Nanobody substitutions against a DUF7674 domain-containing protein

A phenylalanine near the start of a helix is the landmark of this site on a DUF7674 domain-containing protein from an Acidobacteriota bacterium. The surrounding surface is largely helical and mixes leucines and isoleucines with charged side chains. All structures and binding effects described here are computed estimates, and only experiments could confirm them.

Target sequence: MRGAARLKLDENQMITQSQVMPLLLDACPGFQPVWQEHLAWWKGEEPGAFNDAAEFARYLVESYERGETHEFTAAFAAVEKTLIEGDEEARGLVTIGVIEALQTVASHSCGAHVFIQWPGPTSRVAWAQIEKLWQGKRSLMDVIRSERHHLERKIP

Starting nanobody sequence: QVQLQESGGGLVQAGGSLRLSCAASGTDISLFSNGWYRQAPGKEREFVAAIYPLDFTNYADSVKGRFTISRDNAKNTVYLQMNSLKPEDTAVYYCAVGIESGPRPSAYDYWGQGTQVTVSS

In silico complex, binder last:
């Protein structure tokens, strides 16, 4: 469909931040009941897009720990699509709210490295950027833990 | 030692603008999440805006379109440009720096002393 190529390339139809969670839910039907519990926990308050994304990140780690990874290809394809087709708010949500959150949650259990096989090419670049920041933060955390000397960032 | 110093608060008429600054020392803010929170008398401290690593931003719904967070890494300073101010924006505004990202106060490790913003009707 050569005539439709212009419509497919219309960059004004970017994925918005509010469209991200619907895409993740479509990719991961197993997330739906966890999502409903999350909304119920907030009792009609709006959790915020980043709290929503953090719940998704926890779902992925818990799924991995149960050996249930059949949704991960679709999950990371949705993240990849958002990085390519999203506006700045949507890209920030998946970069910080999903990727960074996933690395954080996984670091307390299975380790972030177990997820390296599913991210697409754009997601791998974002993944590596965040990993580099963690390395920078770790060095500063060591300085903070040496008791007030050169406390530039971080809790003692 | 990480220290954060807010400035730029004051009294302004509704519809007016203010620019808050948060100068950081003892830290390179470019590696971390930087946030603005506010607390009105008798209320809980609430999220206003954050700038995350890689310069991604997040705003509370109540301030979207009116407030802009930015960062000047050379000056190690975070700014909050507040336009179209309303009496409901009256609060003490706090800047914060954190190793983790997110809108919850528990994500932030260091806090400033606060600066008063008062919006009169």
């Amino acid at each position: 469909m050569r005539g439709a190529a212009r419509l497919k390339l219309d960059e004004n139809q970017m994925i918005t931040q509010s469209q991200v969670m619907p895409l993740l839910l479509d990719a991961c039907p197993g997330f739906q009941p966890v999502w409903q519990e999350h909304l119920a926990w907030w009792k009609g308050e709006e959790p915020g897009a980043f709290n929503d994304a953090a719940e998704f990140a926890r779902y992925l780690v818990e799924s991995y720990e149960r050996g249930e990874t059949h949704e991960f290809t679709a999950a990371f394809a949705a993240v990849e699509k958002t990085l390519i087709e999203g506006d700045e708010e949507a890209r920030g949500l998946v970069t910080i709210g999903v990727i960074e959150a996933l690395q954080t949650v996984a670091s307390h259990s299975c380790g972030a490295h177990v997820f390296i096989q599913w991210p697409g090419p754009t997601s791998r670049v974002a993944w590596a950027q965040i990993e580099k920041l963690w390395q920078g933060k770790r060095s500063l955390m060591d300085v903070i833990r040496s008791e007030r000397h050169h406390l530039e960032r971080k809790i003692p | 030692q990480v220290q954060l110093q807010e400035s730029g608060g004051g009294l302004v008429q509704a519809g007016g603008s203010l620019r808050l600054s948060c100068a950081a020392s003892g830290t390179d803010i470019s590696l971390f999440s930087n946030g603005w929170y506010r607390q009105a008398p008798g209320k809980e401290r609430e999220f206003v805006a954050a700038i995350y690593p890689l310069d991604f931003t997040n705003y509370a719904d109540s301030v979207k379109g009116r407030f802009t967070i930015s960062r000047d890494n050379a000056k190690n300073t975070v700014y909050l440009q507040m336009n179209s101010l309303k009496p409901e924006d009256t609060a003490v505004y706090y800047c914060a720096v954190g190793i983790e990202s997110g809108p919850r106060p528990s994500a932030y490790d260091y806090w400033g002393q606060g600066t008063q913003v008062t919006v009169s009707s």

The binder is a 121-residue nanobody, numbered sequentially rather than by an antibody scheme. In the starting model, its CDR2 loop covers the target's Phe50, Ile96 and Leu133, while CDR1 reaches Lys137 and Leu140, and CDR3 spans from Phe50 to Ile144. Each mutant is compared with the parent sequence, meaning the best design up to that point.

What happens when E100I and Y110K are made together in CDR3?

Result: The pair is predicted to destabilize the complex strongly. In the parent sequence, binder Glu100 rests against target Thr104, and binder Tyr110 against target Ile144. The mutant has no reliable modelled pose. Lysine may be a poor replacement for an aromatic ring beside isoleucine, but the two substitutions cannot be judged separately.

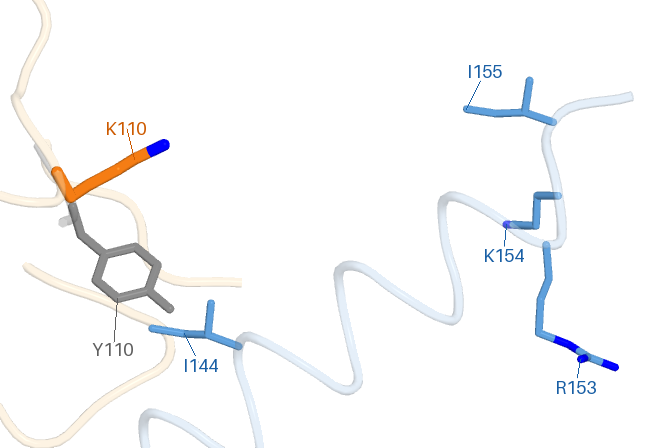
Y110K is shown with target Ile144, Arg153, Lys154 and Ile155, with the old side chain in gray, the new one in orange and target residues in blue. In every panel, a dashed line is a polar contact in that particular model; the text goes by what most predictions agree on, which may be fewer bonds.

How does T27G in CDR1 affect the complex?

Result: A large destabilization is predicted. Binder Thr27 has no steady contact with the target at this stage, yet the glycine mutant cannot be placed with confidence. Contacts do not explain this, though glycine's flexibility might loosen the loop.

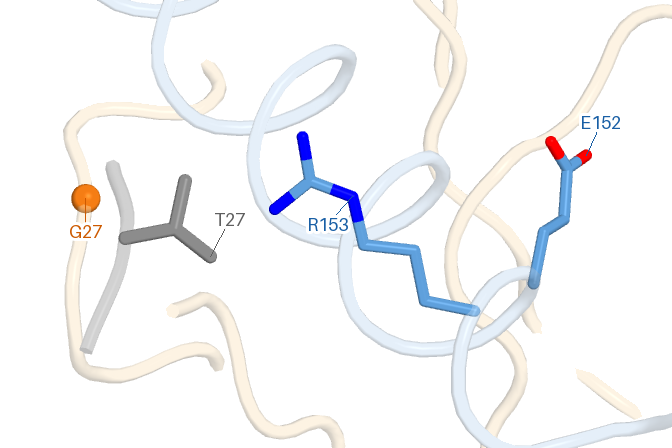
T27G is shown with target Glu152 and Arg153.

What comes of combining Y52D in CDR2 with D109K in CDR3?

Result: These substitutions are predicted to destabilize the complex. Binder Tyr52 lies against target Phe50 and Ile96, whereas binder Asp109 has no consistent partner. No dependable pose emerges for the mutant. A small, charged aspartate probably suits that hydrophobic patch poorly, although the lysine may also contribute.

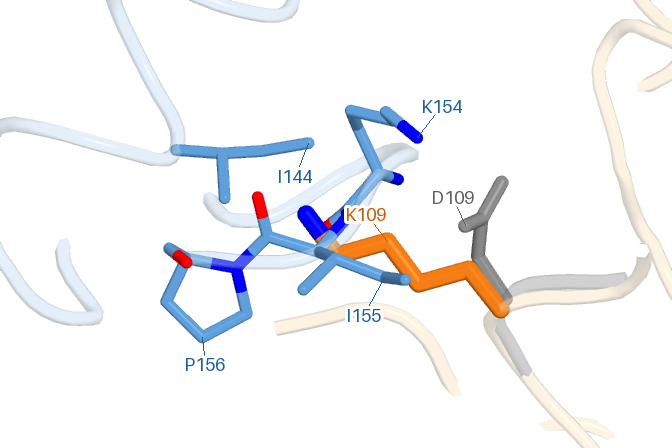
D109K is shown with target Ile144, Lys154, Ile155 and Pro156, with the mutant laid onto the earlier design's pose.

Does I29L in CDR1 make a difference?

Result: Predicted stability is essentially unchanged, and the parent sequence stays. Neither isoleucine nor its isomer leucine touches the target steadily from this position. A hydrogen bond appears elsewhere, between binder Tyr110 and target Glu147, without an evident net benefit.

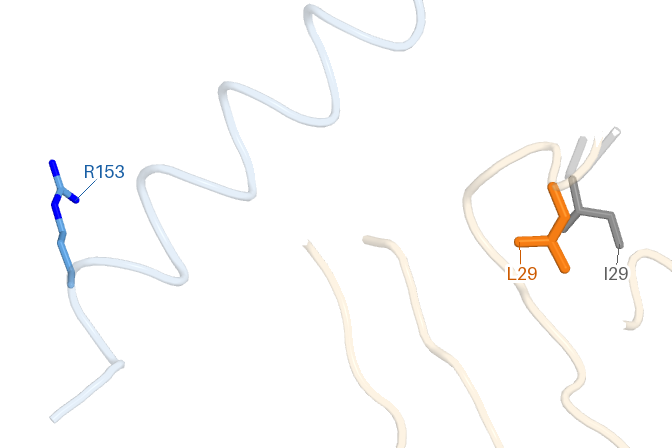
I29L is shown with target Arg153.

What do G102L and R104K do in CDR3?

Result: Together they are predicted to stabilize the complex, and both enter the parent sequence. Binder Gly102 has no steady contact, while its replacement, leucine, brushes target Phe50 and Ala54. Binder Arg104 hydrogen-bonds to target Asn51, which the lysine only grazes. Extra hydrophobic cover or a less flexible loop might outweigh the lost bond, but neither substitution is tested alone.

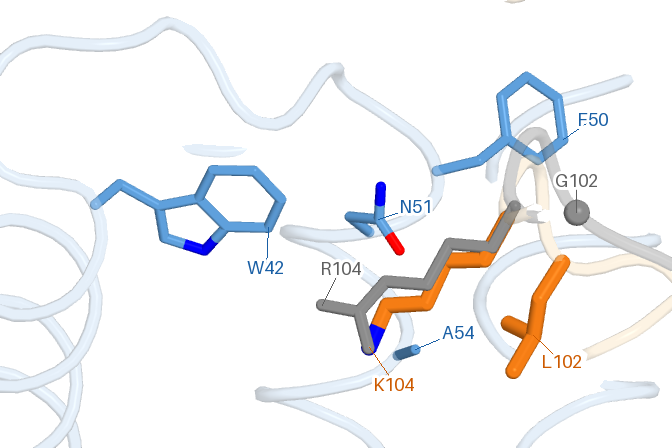
R104K and G102L are shown with target Trp42, Phe50, Asn51 and Ala54.

How does the binder respond to Y52Q in CDR2 with I99P in CDR3?

Result: The complex is predicted to be greatly destabilized. In the parent sequence, binder Tyr52 covers target Phe50 and Ile96. Binder Ile99 nestles against target Met141 and Ile144, and its backbone hydrogen-bonds to Lys137. The mutant's placement is uncertain. Glutamine removes an aromatic surface, and proline restricts the backbone and lacks an amide hydrogen, so either could be responsible.

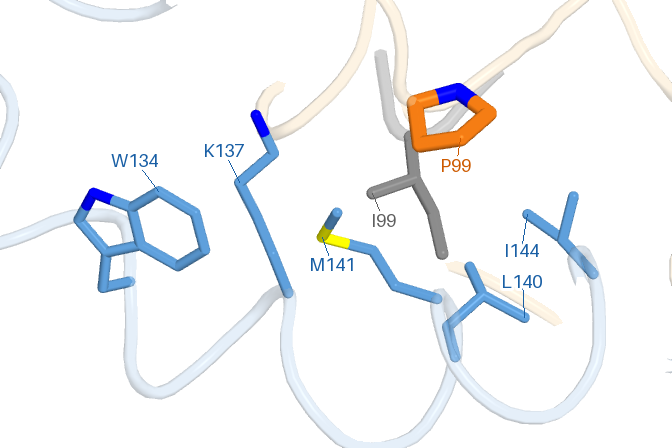
I99P is shown with target Trp134, Lys137, Leu140, Met141 and Ile144.

What about F32L in CDR1 together with Y52M in CDR2?

Result: This mutant is predicted to destabilize the complex. Binder Phe32 contacts target Lys137 and Leu140, but the leucine here keeps only Leu140. Binder Met52 retains target Phe50 and loses Ile96, which also slips away from binder Phe56. Binder Pro103 loses target Asn51.

There are gains, including hydrogen bonds from binder Thr57 and Asn58 to target Glu88 and Gln17, respectively. They apparently do not compensate for the poorer coverage of Ile96.

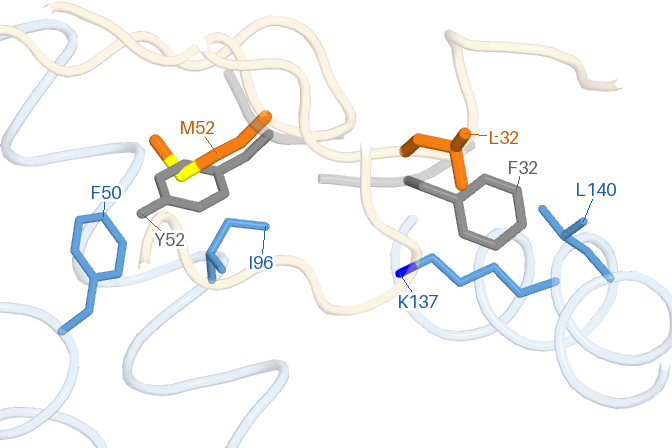
Y52M and F32L are shown with target Phe50, Ile96, Lys137 and Leu140.

What is the effect of F56Y in CDR2?

Result: The prediction is neutral, so phenylalanine remains. Both rings lie along target Arg91, Gly92, Thr95 and Ile96, and tyrosine also reaches Glu88. Elsewhere, binder Ser101 gains a backbone hydrogen bond to target Glu100. The shared ring seems to do the useful work, with the hydroxyl merely tolerated.

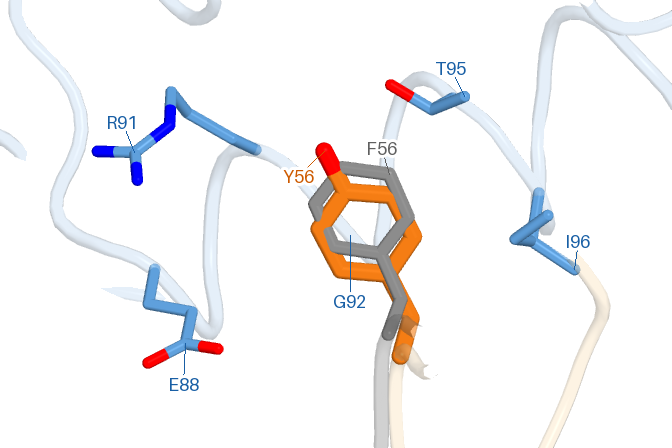
F56Y is shown with target Glu88, Arg91, Gly92, Thr95 and Ile96.

How does F32L in CDR1 fare on its own?

Result: It is predicted to stabilize the complex and joins the parent sequence. Binder Leu32 preserves phenylalanine's contacts with target Lys137 and Leu140. Binder Ile99 now also meets Leu140, and binder Ser101 adds a backbone hydrogen bond to target Glu100. The smaller side chain may let CDR3 settle closer.

Since this mutant and the F32L/Y52M pair share a parent sequence, the comparison points to Y52M as the costly member of that pair.

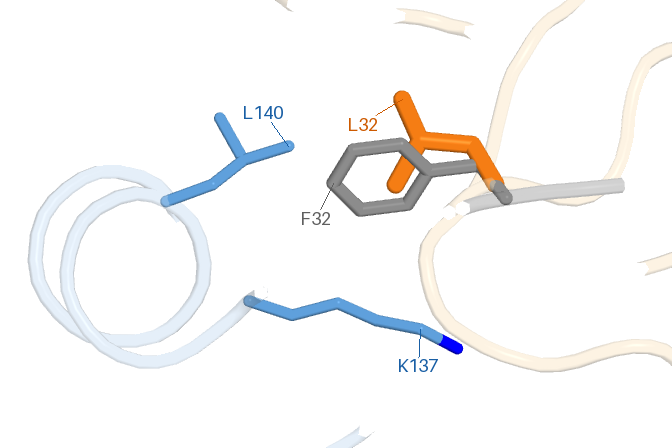
F32L is shown with target Lys137 and Leu140.

What follows from S101R in CDR3?

Result: Severe destabilization of the complex is predicted. Binder Ser101 hydrogen-bonds to target Glu100 through both its side chain and its backbone, and the arginine mutant yields no trustworthy pose. Although arginine complements glutamate in charge, it is probably too bulky for a place where serine bonds at short range.

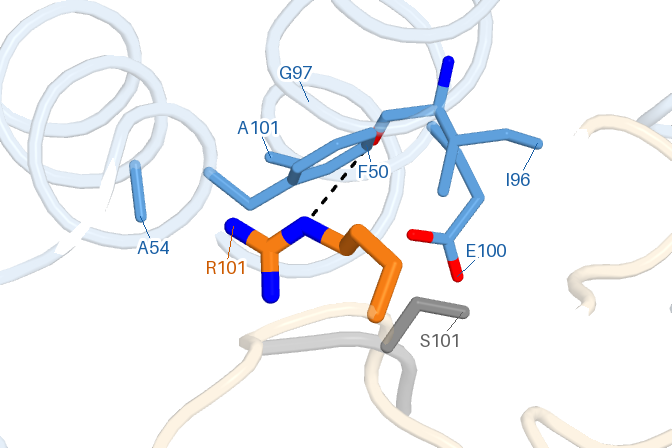
S101R is shown with target Phe50, Ala54, Ile96, Gly97, Glu100 and Ala101.

What does P103E change in CDR3?

Result: This substitution is predicted to stabilize the complex and is carried forward. Binder Pro103 simply leans on target Phe50 and Asn51. Glutamate lies against Gly48 and Phe50, hydrogen-bonds to the backbone of Ala49, Phe50 and Asn51, and bonds to Asn51 through its own backbone.

These target residues begin a helix, where free amide groups and a partial positive charge tend to welcome a carboxylate. Such capping plausibly outweighs two losses: binder Glu100 leaves target Thr104, and binder Ser101 gives up its backbone bond to target Glu100.

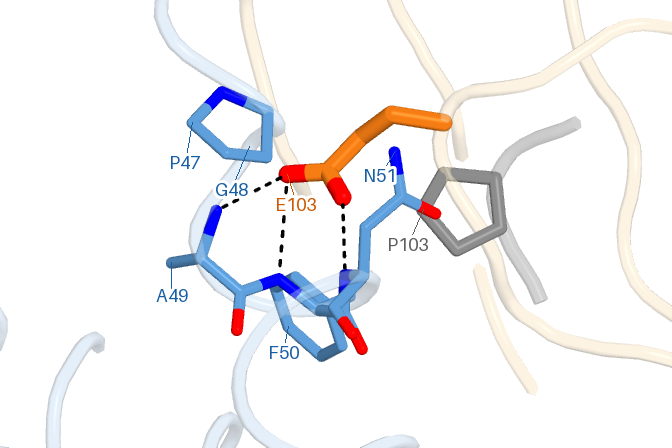
P103E is shown with target Pro47, Gly48, Ala49, Phe50 and Asn51.

How do L31E in CDR1 and D109Q in CDR3 perform together?

Result: Stabilization is predicted, and the parent sequence takes on both. Binder Leu31 touches target Gly136 and Lys137, while the glutamate contacts Leu133 instead. Binder Gln109 keeps aspartate's contact with target Ile144, and binder Lys104 gains a backbone hydrogen bond to target Asn51. A neutral amide may suit the neighboring isoleucine better than a charge does, but the credit cannot be divided.

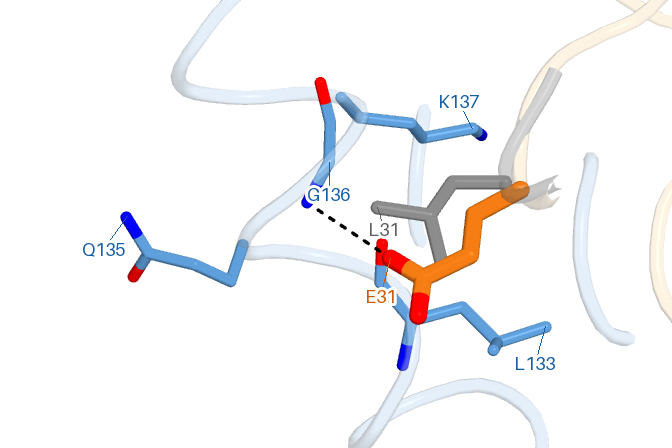
L31E is shown with target Leu133, Gln135, Gly136 and Lys137.

What happens with E103H and Y110M, both in CDR3?

Result: They are predicted to destabilize the complex substantially. Binder His103 still touches target Phe50 and Asn51 and keeps its own backbone bond, but glutamate's bonds to the start of the helix vanish. Binder Met110 holds target Ile144 while losing tyrosine's contact with Leu140 and hydrogen bond to Glu147.

The bond between binder Ser101 and target Glu100 also disappears. New contacts, such as binder Val2 with target Val143, seem unable to replace these polar interactions, and either substitution could account for much of the decline.

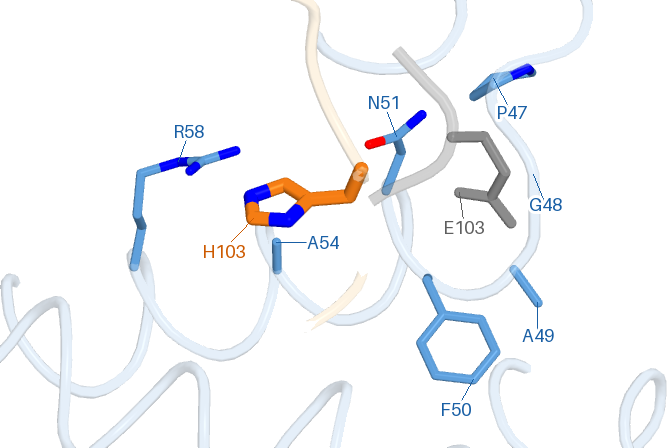
E103H is shown with target Gly48, Ala49, Phe50, Asn51 and Arg58.

What is the effect of P53I in CDR2 combined with G98E in CDR3?

Result: The predicted effect is strongly destabilizing. Binder Ile53 keeps proline's contacts with target Ile96 and Leu133 and adds Glu100 and Ile130. However, neighboring binder Leu54 loses Ile130 and Leu133, and binder Glu103 loses its packing with target Asn51. Binder Gly98 lightly touches target Leu140, whereas glutamate finds no steady partner. Replacing proline and glycine may reshape both loops, so more contacts at one position need not mean a better fit.

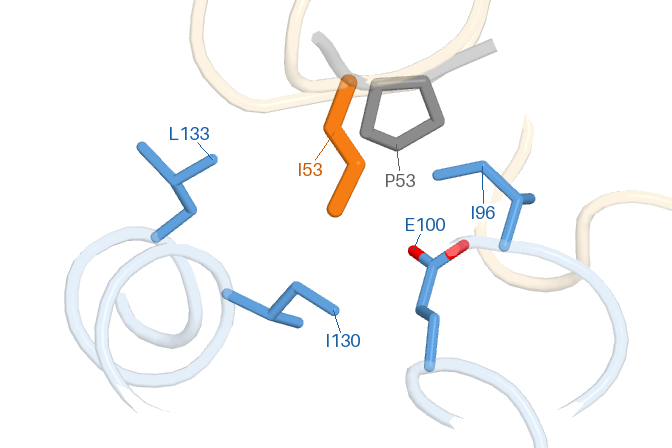
P53I is shown with target Ile96, Glu100, Ile130 and Leu133.

How does the complex respond to F56L in CDR2 and S101L in CDR3?

Result: A steep loss of stability is predicted, and the mutant has no convincing pose. Leucine replaces both the ring of binder Phe56, which spans target Arg91, Gly92, Thr95 and Ile96, and the hydroxyl of binder Ser101, which bonds to target Glu100. The outcome fits the earlier hint that position 101 needs to stay small, though losing the ring may matter too.

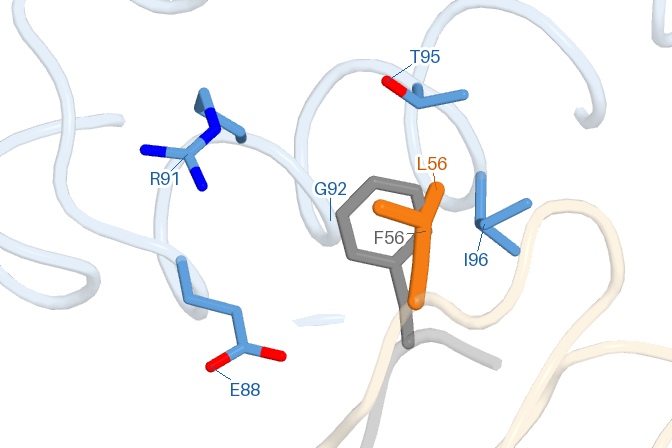
F56L is shown with target Glu88, Arg91, Gly92, Thr95 and Ile96.

What do L54F in CDR2 and K104S in CDR3 do?

Result: This pair is predicted to destabilize the complex markedly. Binder Phe54 retains leucine's contacts with target Ile130 and Leu133 and adds Thr95 and Gln129. Binder Ser104 hydrogen-bonds to target Asn51 and removes lysine's positive charge from beside Arg58. Lysine's backbone bond and packing with Asn51 are lost, as is the packing of binder Glu103 there. These changes do not clearly explain so large a decline.

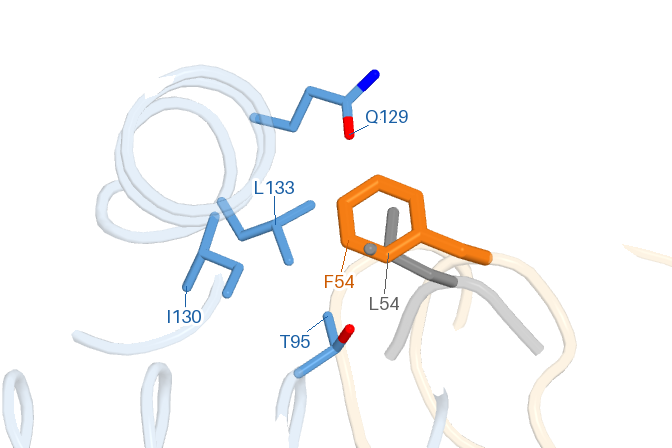
L54F is shown with target Thr95, Gln129, Ile130 and Leu133.

The best design overall carries L31E, F32L, G102L, P103E, R104K and D109Q. It is predicted to form a far more stable complex than the starting nanobody, with a confidently modelled interface.

Final nanobody sequence: QVQLQESGGGLVQAGGSLRLSCAASGTDISELSNGWYRQAPGKEREFVAAIYPLDFTNYADSVKGRFTISRDNAKNTVYLQMNSLKPEDTAVYYCAVGIESLEKPSAYQYWGQGTQVTVSS

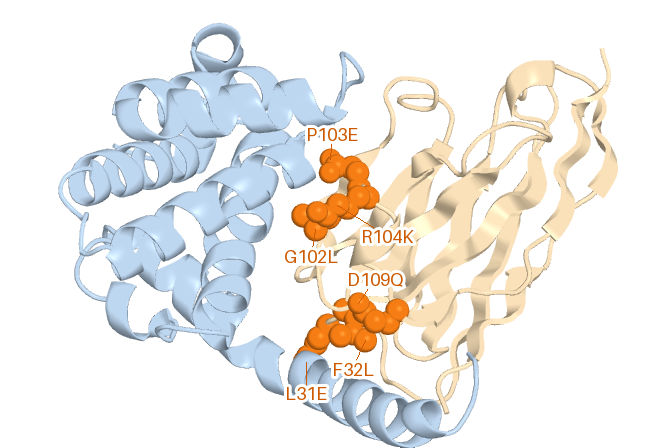
The whole final complex is shown with the target in pale blue, the binder in pale orange and side chains that differ from the start as orange spheres.

What does this target want from a binder? The predictions favor hydrophobic coverage supported by well-placed hydrogen bonds. In CDR2, that means Tyr52 over target Phe50 and Ile96, phenylalanine or tyrosine at 56 along the helix from Arg91 to Ile96, and Pro53 and Leu54 beside target Leu133. Around target Leu140, leucine is favored over phenylalanine at binder position 32, accompanied by Ile99 and by Tyr110, which also bonds to target Glu147.

The favored polar groups are a small serine at binder position 101 for target Glu100 and a glutamate at 103 to cap the helix beginning at target Ala49. Binder Glu31, Leu102, Lys104 and Gln109 are supported only as members of pairs.

The predictions argue against glycine at binder position 27 and bulk at 101. With less certainty, because the evidence comes from paired substitutions, they also discourage removing the rings at 52, 56 and 110, the carboxylate at 103, or the loop-shaping Pro53 and Gly98.